# Minibinder design against a DUF3168 domain-containing protein

The target is a DUF3168 domain-containing protein from Bacillales.

Target sequence: MSLVFGALQKAILDRLRSDVAVTSLLNQEKNTKGIYDYVTESTVYPYIVIGEPRVDAFSVKTEDVKDYSVTLHIWSNYKGNSEVYKILSAIYESLKYKLKISGYTTVKTSCNDTRVFTDIDGIHRHGVFTLKISLQKEK

Starting binder: MDPVSLRYRRLLRRLARRAPRMSAAEFEEALDRIQRGYRRHRREYDAFMVRVFGPDAVERRRQ

Here is the predicted structure of the unmutated complex.
């Protein structure tokens, strides 16, 4: 169980970091390319934070197939919605293709739930992108 | 820590650094703005997460 969480998070990270359509919209920090698993006060906008994976506790599946989810958080300080919407769209285009996770077959991917929250300052945006993925353990 | 709590912790820290140079009225207004922003963002974010993932998606730290 826990090994699949790490593999899933890494697969998402590697896919997004290798996709110029995504990274060109983010801060240009050389090592992270604007994509993080944690951030600090010093992290430069815009960026993506990958949340911890979850297993759907109420999913009824065979022992071979389980449902997982990951939330992605997009932070933007552009005054308006266009930056966060462009980033969300790029993430969707990148993740709509099945991820390859060693030891697992990707049965289904869903990327249908997104939301943008505007901070009370009217400037900062918090985008949320949800990924739901069904994995079948091989062997 | 969840992303909403992290955002508002950062805002509170920034306010605390500015506080010695503020009047009491300026501080109260800034704090109130941060608190109102947090309550709205928290409500909307938690509602979205519950809608998408069900009631267990939200940790019960505050209840």
């Amino acid at each position: 169980m826990s090994l699949v969480f790490g593999a899933l998070q890494k697969a998402i990270l590697d896919r997004l970091r290798s996709d110029v359509a995504v990274t060109s919209l983010l801060n240009q920090e050389k090592n992270t390319k604007g994509i993080y698993d944690y951030v600090t006060e010093s992290t430069v906008y815009p960026y993506i934070v990958i949340g911890e994976p979850r297993v759907d506790a109420f999913s009824v599946k065979t022992e071979d197939v389980k449902d997982y989810s990951v939330t992605l958080h997009i932070w933007s300080n552009y005054k308006g919605n266009s930056e966060v919407y462009k980033i969300l769209s790029a993430i969707y285009e990148s993740l709509k293709y099945k991820l390859k996770i060693s030891g697992y077959t990707t049965v289904k991917t869903s990327c249908n739930d997104t939301r943008v929250f505007t901070d009370i300052d009217g400037i900062h945006r918090h985008g949320v992108f949800t990924l739901k993925i069904s994995l079948q353990k091989e062997k | 820590m969840d992303p909403v709590s992290l955002r508002y912790r950062r805002l509170l820290r920034r306010l605390a650094r500015r506080a010695p140079r503020m009047s009491a009225a300026e501080f109260e207004e800034a704090l109130d703005r941060i608190q109102r922003g947090y309550r709205r963002h928290r409500r909307e974010y938690d509602a979205f997460m519950v809608r998408v993932f069900g009631p267990d998606a939200v940790e019960r730290r505050r209840q």

All structures and binding outcomes here are computed predictions, not laboratory measurements.

## The interface around target W75 and F117 to D121

Step 1 mutates the starting binder, the initial template, from R to Q at position 7 and H to S at position 41, and predicted binding is greatly reduced. Binder R7, in helix 1, forms salt bridges with target D119 and D121, hydrogen-bonds to target Y45 and H124, and lies against W75. Binder H41, in helix 2, nestles among target W75, F117 and H126. The variant cannot be placed reliably, and neither mutation can be blamed separately.

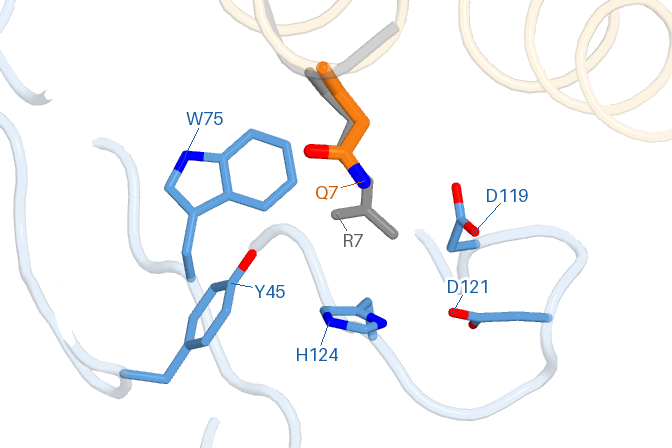
R to Q at position 7 is overlaid on the template pose, old side chain gray and new orange, with target Y45, W75, D119, D121 and H124 in blue. Throughout, dashed lines are the polar contacts of just the one model drawn; the text follows the consensus of the predictions, so the two can differ.

Step 2, R to S at position 40, sharply reduces predicted binding. Binder R40 reaches from helix 2 to hydrogen-bond with the backbone of target T118. Serine is probably too short to do so, though the variant's placement is uncertain.

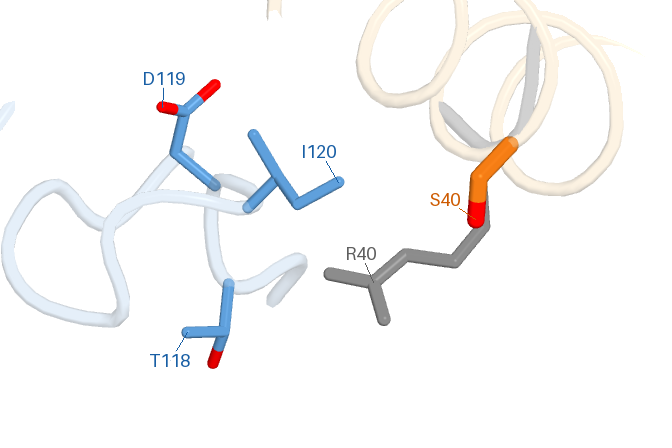
R to S at position 40, overlaid beside target T118, D119 and I120.

With E to R at position 28 in step 3, predicted binding is much reduced. Binder E28, in helix 2, has no stable target contact, and the variant has no dependable pose, so contacts do not explain the loss.

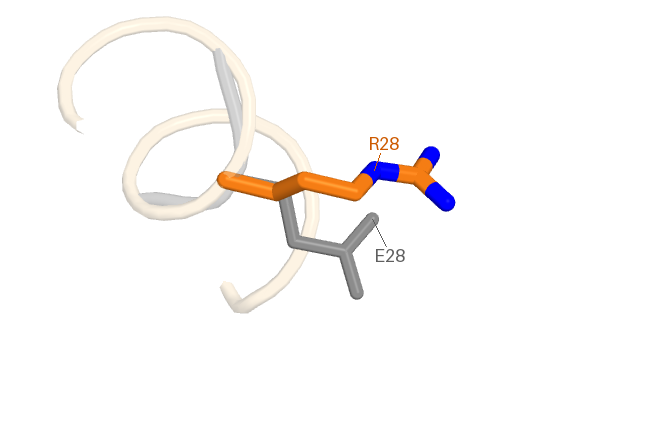
E to R at position 28, overlaid with no target residue nearby.

Step 4 changes H to I at position 41, and predicted binding is strongly reduced. Binder H41 hydrogen-bonds to target H126 within a cluster of aromatic side chains. Isoleucine has neither a flat ring nor a polar group, which may be why no clear binding mode emerges.

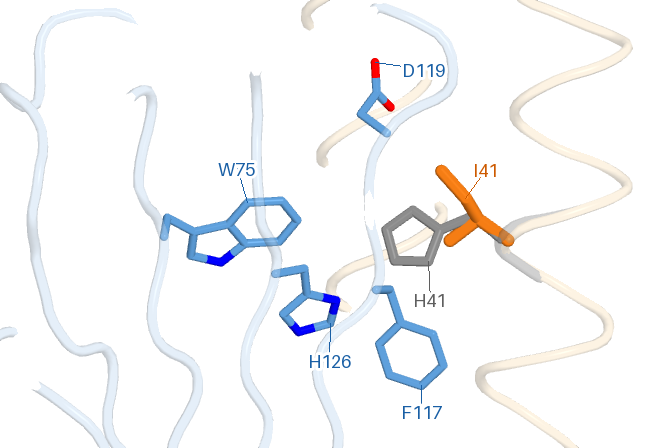
H to I at position 41, overlaid among target W75, F117, D119 and H126.

In step 5, R to Y at position 33 brings a large reduction in predicted binding. Binder R33, in helix 2, rests against target I120. A rigid ring may fit there less easily than arginine's flexible chain, but the variant's pose is too uncertain to tell.

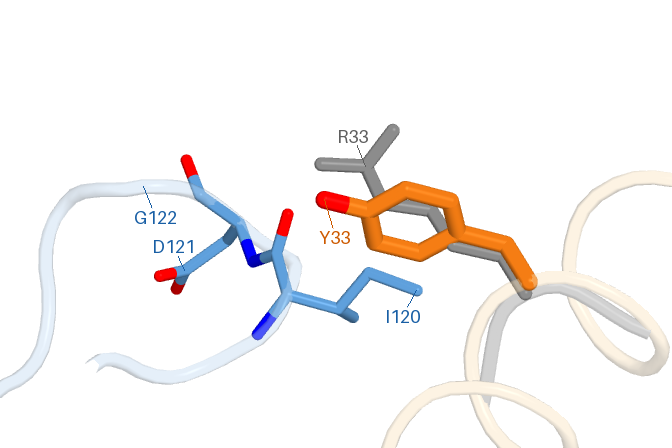
R to Y at position 33, overlaid near target I120, D121 and G122.

Step 6, R to W at position 7, leaves predicted binding greatly reduced. The variant finds no convincing pose. Tryptophan cannot replace the salt bridges from binder R7 to target D119 and D121, and its bulk may crowd target W75.

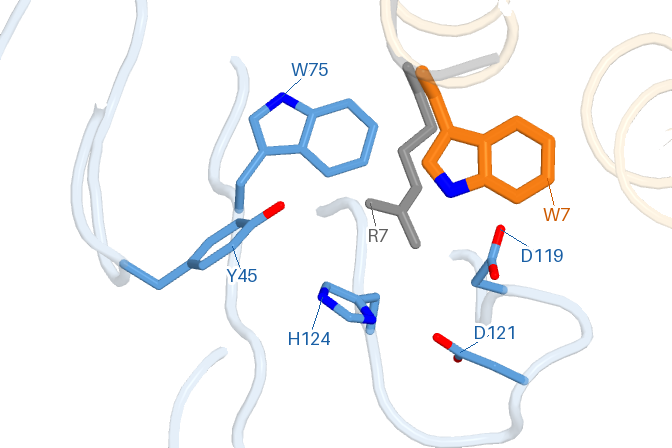
R to W at position 7, overlaid among target Y45, W75, D119, D121 and H124.

## The target's strand face and the binder's C-terminal region

Step 7 mutates F to Q at position 48, and predicted binding is severely reduced. Binder F48, in helix 2, spreads across target D113, T114, R115, F117, V128 and T130. The variant cannot be positioned with confidence, plausibly because polar glutamine covers this strand surface poorly compared with a broad nonpolar ring.

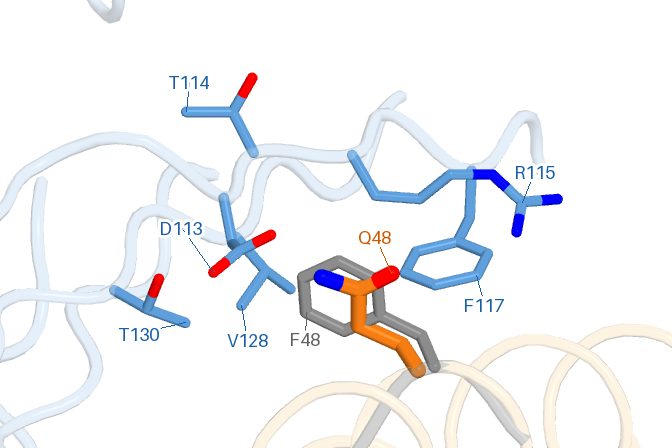
F to Q at position 48, overlaid on target D113, T114, R115, F117, V128 and T130.

Step 8 mutates D to E at position 56, and predicted binding is improved. This binder residue in helix 3 keeps its charge and grows by a methylene group. Neither version holds a lasting target contact, so the cause is unclear. The E56 variant becomes the template.

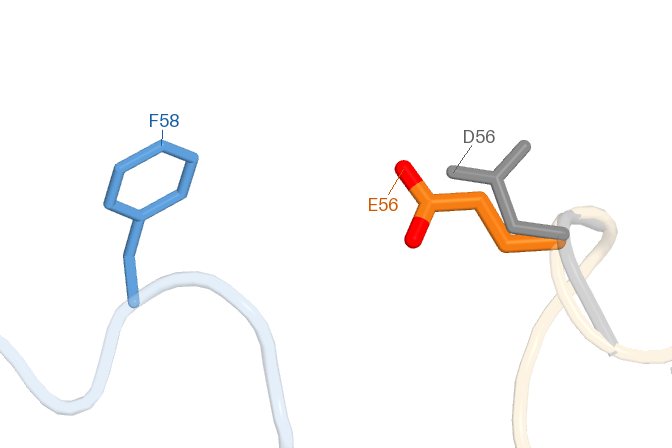
D to E at position 56, with target F58.

With V to D at position 52 in step 9, predicted binding is heavily reduced. Binder V52, in helix 2, touches target D113 and T130, and its backbone hydrogen-bonds to target K132. Aspartate retains only the D113 contact, where the neighboring negative charges probably repel. Binder F48 also loses target T130, and binder M49 loses target T71.

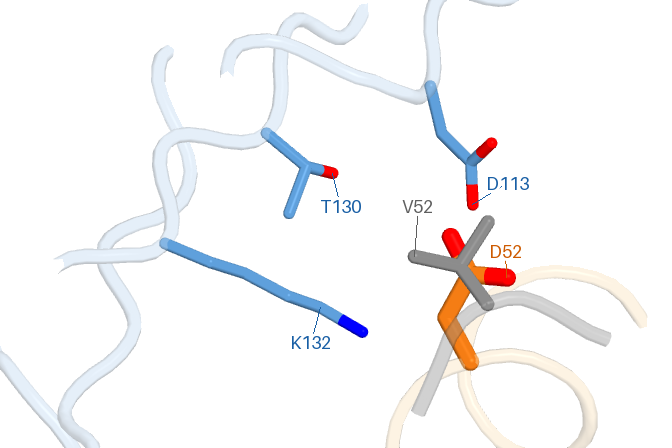
V to D at position 52, with target D113, T130 and K132.

Step 10, R to A at position 60, greatly reduces predicted binding. Binder R60 lies in a loop near the C terminus and does not consistently engage the target. The variant's placement is unreliable, and the contacts offer no reason why.

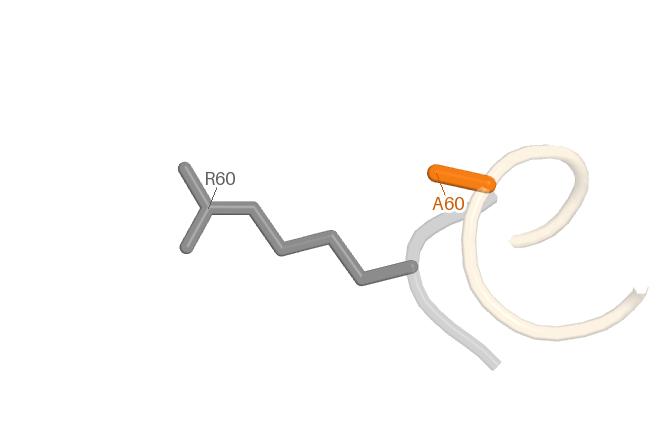
R to A at position 60, overlaid with no target residue nearby.

## The target loops around E41 and D119

In step 11, R to Y at position 14 sharply reduces predicted binding. In the current template, binder R14 in helix 1 forms a salt bridge with target E41, whereas tyrosine makes no persistent contact. The lost charge pairing is a likely cause. Farther away, binder M49 and F53 both part from target T71.

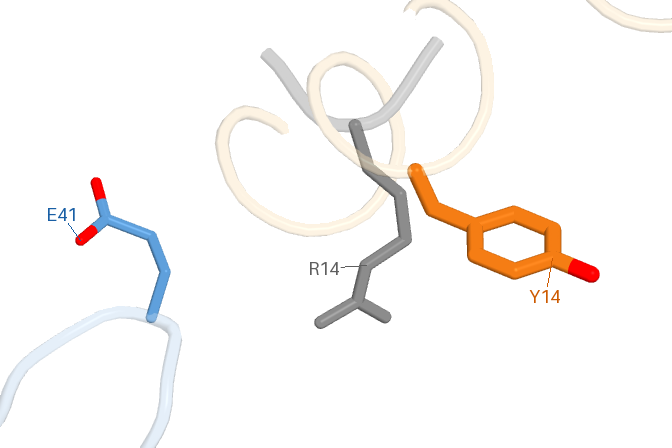
R to Y at position 14, with target E41.

Step 12 changes R to K at position 40, and predicted binding is much reduced. Lysine keeps the charge, yet the variant has no trustworthy pose. The hydrogen bond to the backbone of target T118 may depend on arginine's reach and its flat guanidinium group.

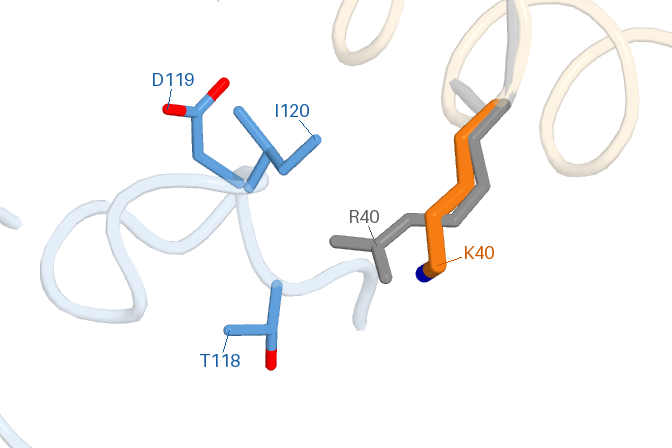
R to K at position 40, overlaid beside target T118, D119 and I120.

After R to M at position 40 in step 13, predicted binding is strongly reduced. Methionine loses the bond to target T118 and finds no stable substitute. Binder R13 gains contact with target E41, but binder F48 and M49 lose target T130 and T71, respectively. Together, serine, lysine and methionine suggest that polarity, charge or length alone cannot replace arginine's hydrogen-bonding geometry.

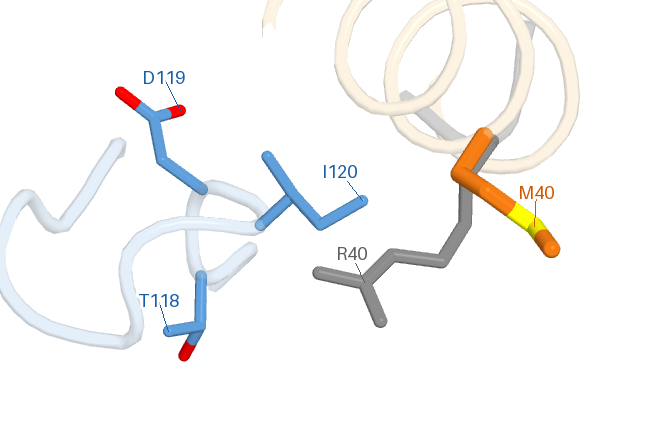
R to M at position 40, with target T118, D119 and I120.

Step 14 combines R to L at position 10 with V to A at position 52, and predicted binding is improved. In helix 1, binder L10 stays against target T40 and E41 but gives up arginine's contact with target V39, including a backbone hydrogen bond. Binder A52 loses target T130 while keeping the D113 contact and the backbone bond to K132.

Elsewhere, binder R7 trades packing against target H124 for target Y45, D119 and I120. Binder P3 loses target H126, and binder Y8 loses its hydrogen bond to target D119. This step alone cannot assign credit, and both mutations enter the template.

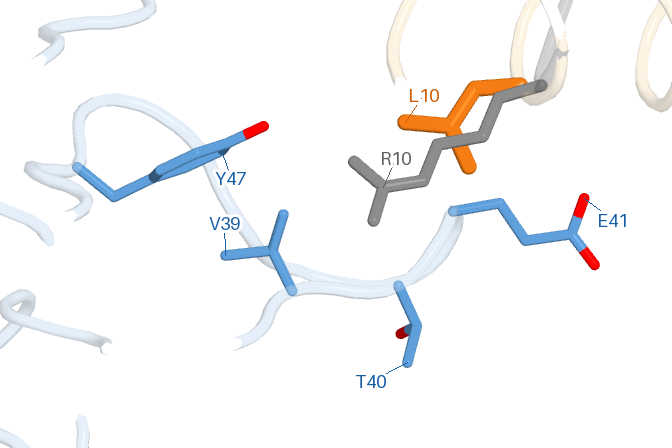
R to L at position 10, with target V39, T40, E41 and Y47.

Step 15, L to R at position 10, improves predicted binding. The restored binder R10 still lies against target E41 and adds hydrogen bonds to the target T40 backbone and target Y45, which leucine's side chain cannot make. This polar loop therefore seems to suit a long hydrogen-bond donor. Binder P3 regains target H126, while binder R7 loses packing against target Y45 and I120. The template now carries R10, A52 and E56.

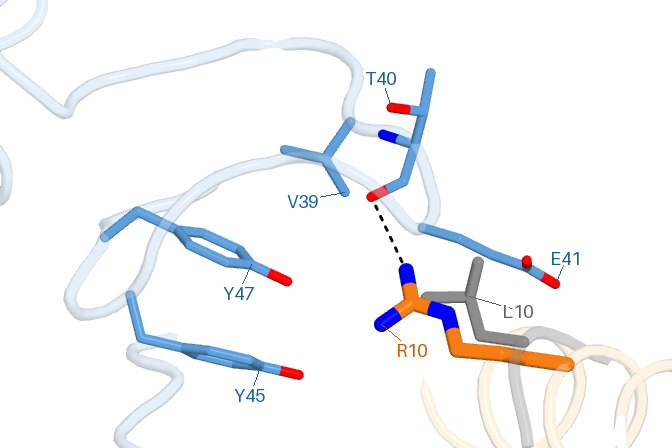
L to R at position 10, with target V39, T40, E41, Y45 and Y47.

## The surroundings of target I120 and the binder's periphery

Step 16 pairs Y to L at position 8 with I to M at position 34, and predicted binding is greatly reduced. Binder Y8 in helix 1 and I34 in helix 2 only graze target I120, which hardly explains why the variant lacks a reliable pose. Either mutation might disturb packing between the binder's helices.

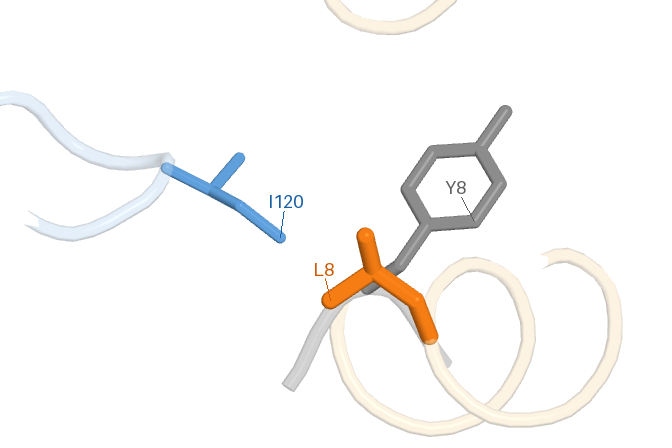
Y to L at position 8, overlaid near target I120.

In step 17, R to K at position 7 severely reduces predicted binding. Binder R7 here pairs with target D119, hydrogen-bonds to target Y45 and leans on W75, while the lysine variant cannot be placed securely. Alongside the glutamine and tryptophan variants, this suggests that the site needs arginine's shape as well as its charge.

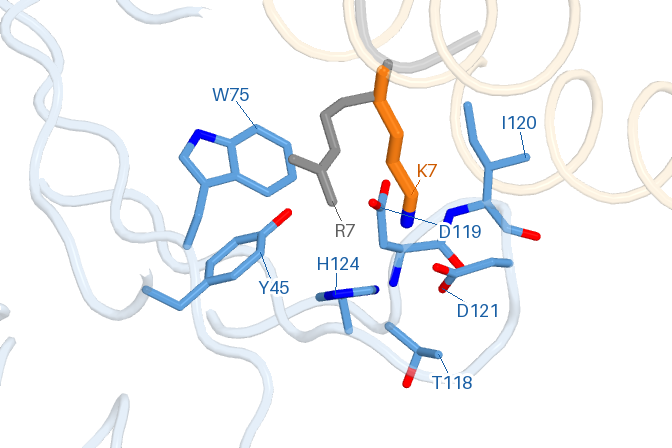
R to K at position 7, overlaid among target residues including Y45, W75, D119 and D121.

Step 18, R to G at position 21, leaves predicted binding essentially unchanged. Neither residue in this binder loop steadily touches the target. Binder R51 exchanges a like-charge approach to target R115 for a salt bridge with target D113, without evident net benefit. The template keeps R21.

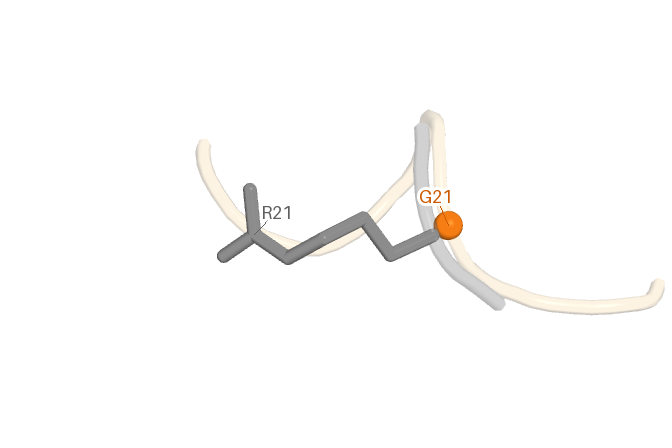
R to G at position 21, with no target residue nearby.

## The whole interface

The best design comes from step 15: MDPVSLRYRRLLRRLARRAPRMSAAEFEEALDRIQRGYRRHRREYDAFMVRAFGPEAVERRRQ

Its predicted binding is greatly improved over the start, and its interface is modelled with confidence. It differs only by V to A at position 52 and D to E at position 56. Because position 10 reverts, steps 14 and 15 together isolate A52 as beneficial, although the contacts do not show why.

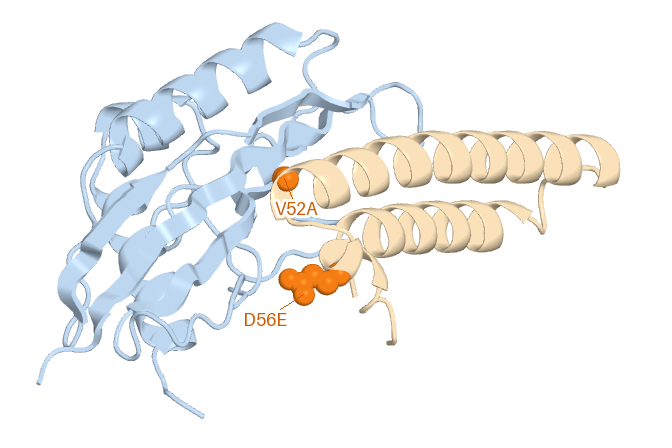
The final complex, with the target pale blue, the binder pale orange and side chains that differ from the start as orange spheres.

The predictions favor a binder that offers arginines to the target's polar edges: R7 for target D119, Y45 and W75, R10, R14 and R17 for the E41 loop, and R40 for the backbone of T118 and D119. Against the strands they favor rings, with binder H41 hydrogen-bonding to target H126 and binder F48 covering the patch around F117 and V128. Binder P3, Y45, M49 and F53 extend that packing, though they and R17 are untested. Binder position 52 does best small and uncharged, and position 56 prefers glutamate to aspartate.

The predictions argue against lysine at binder position 7 or 40, an acid beside target D113, and removing the ring at binder position 41 or 48. They also favor keeping binder E28, R33, R60 and the Y8 and I34 pair, where the tested mutations are costly despite little or no target contact.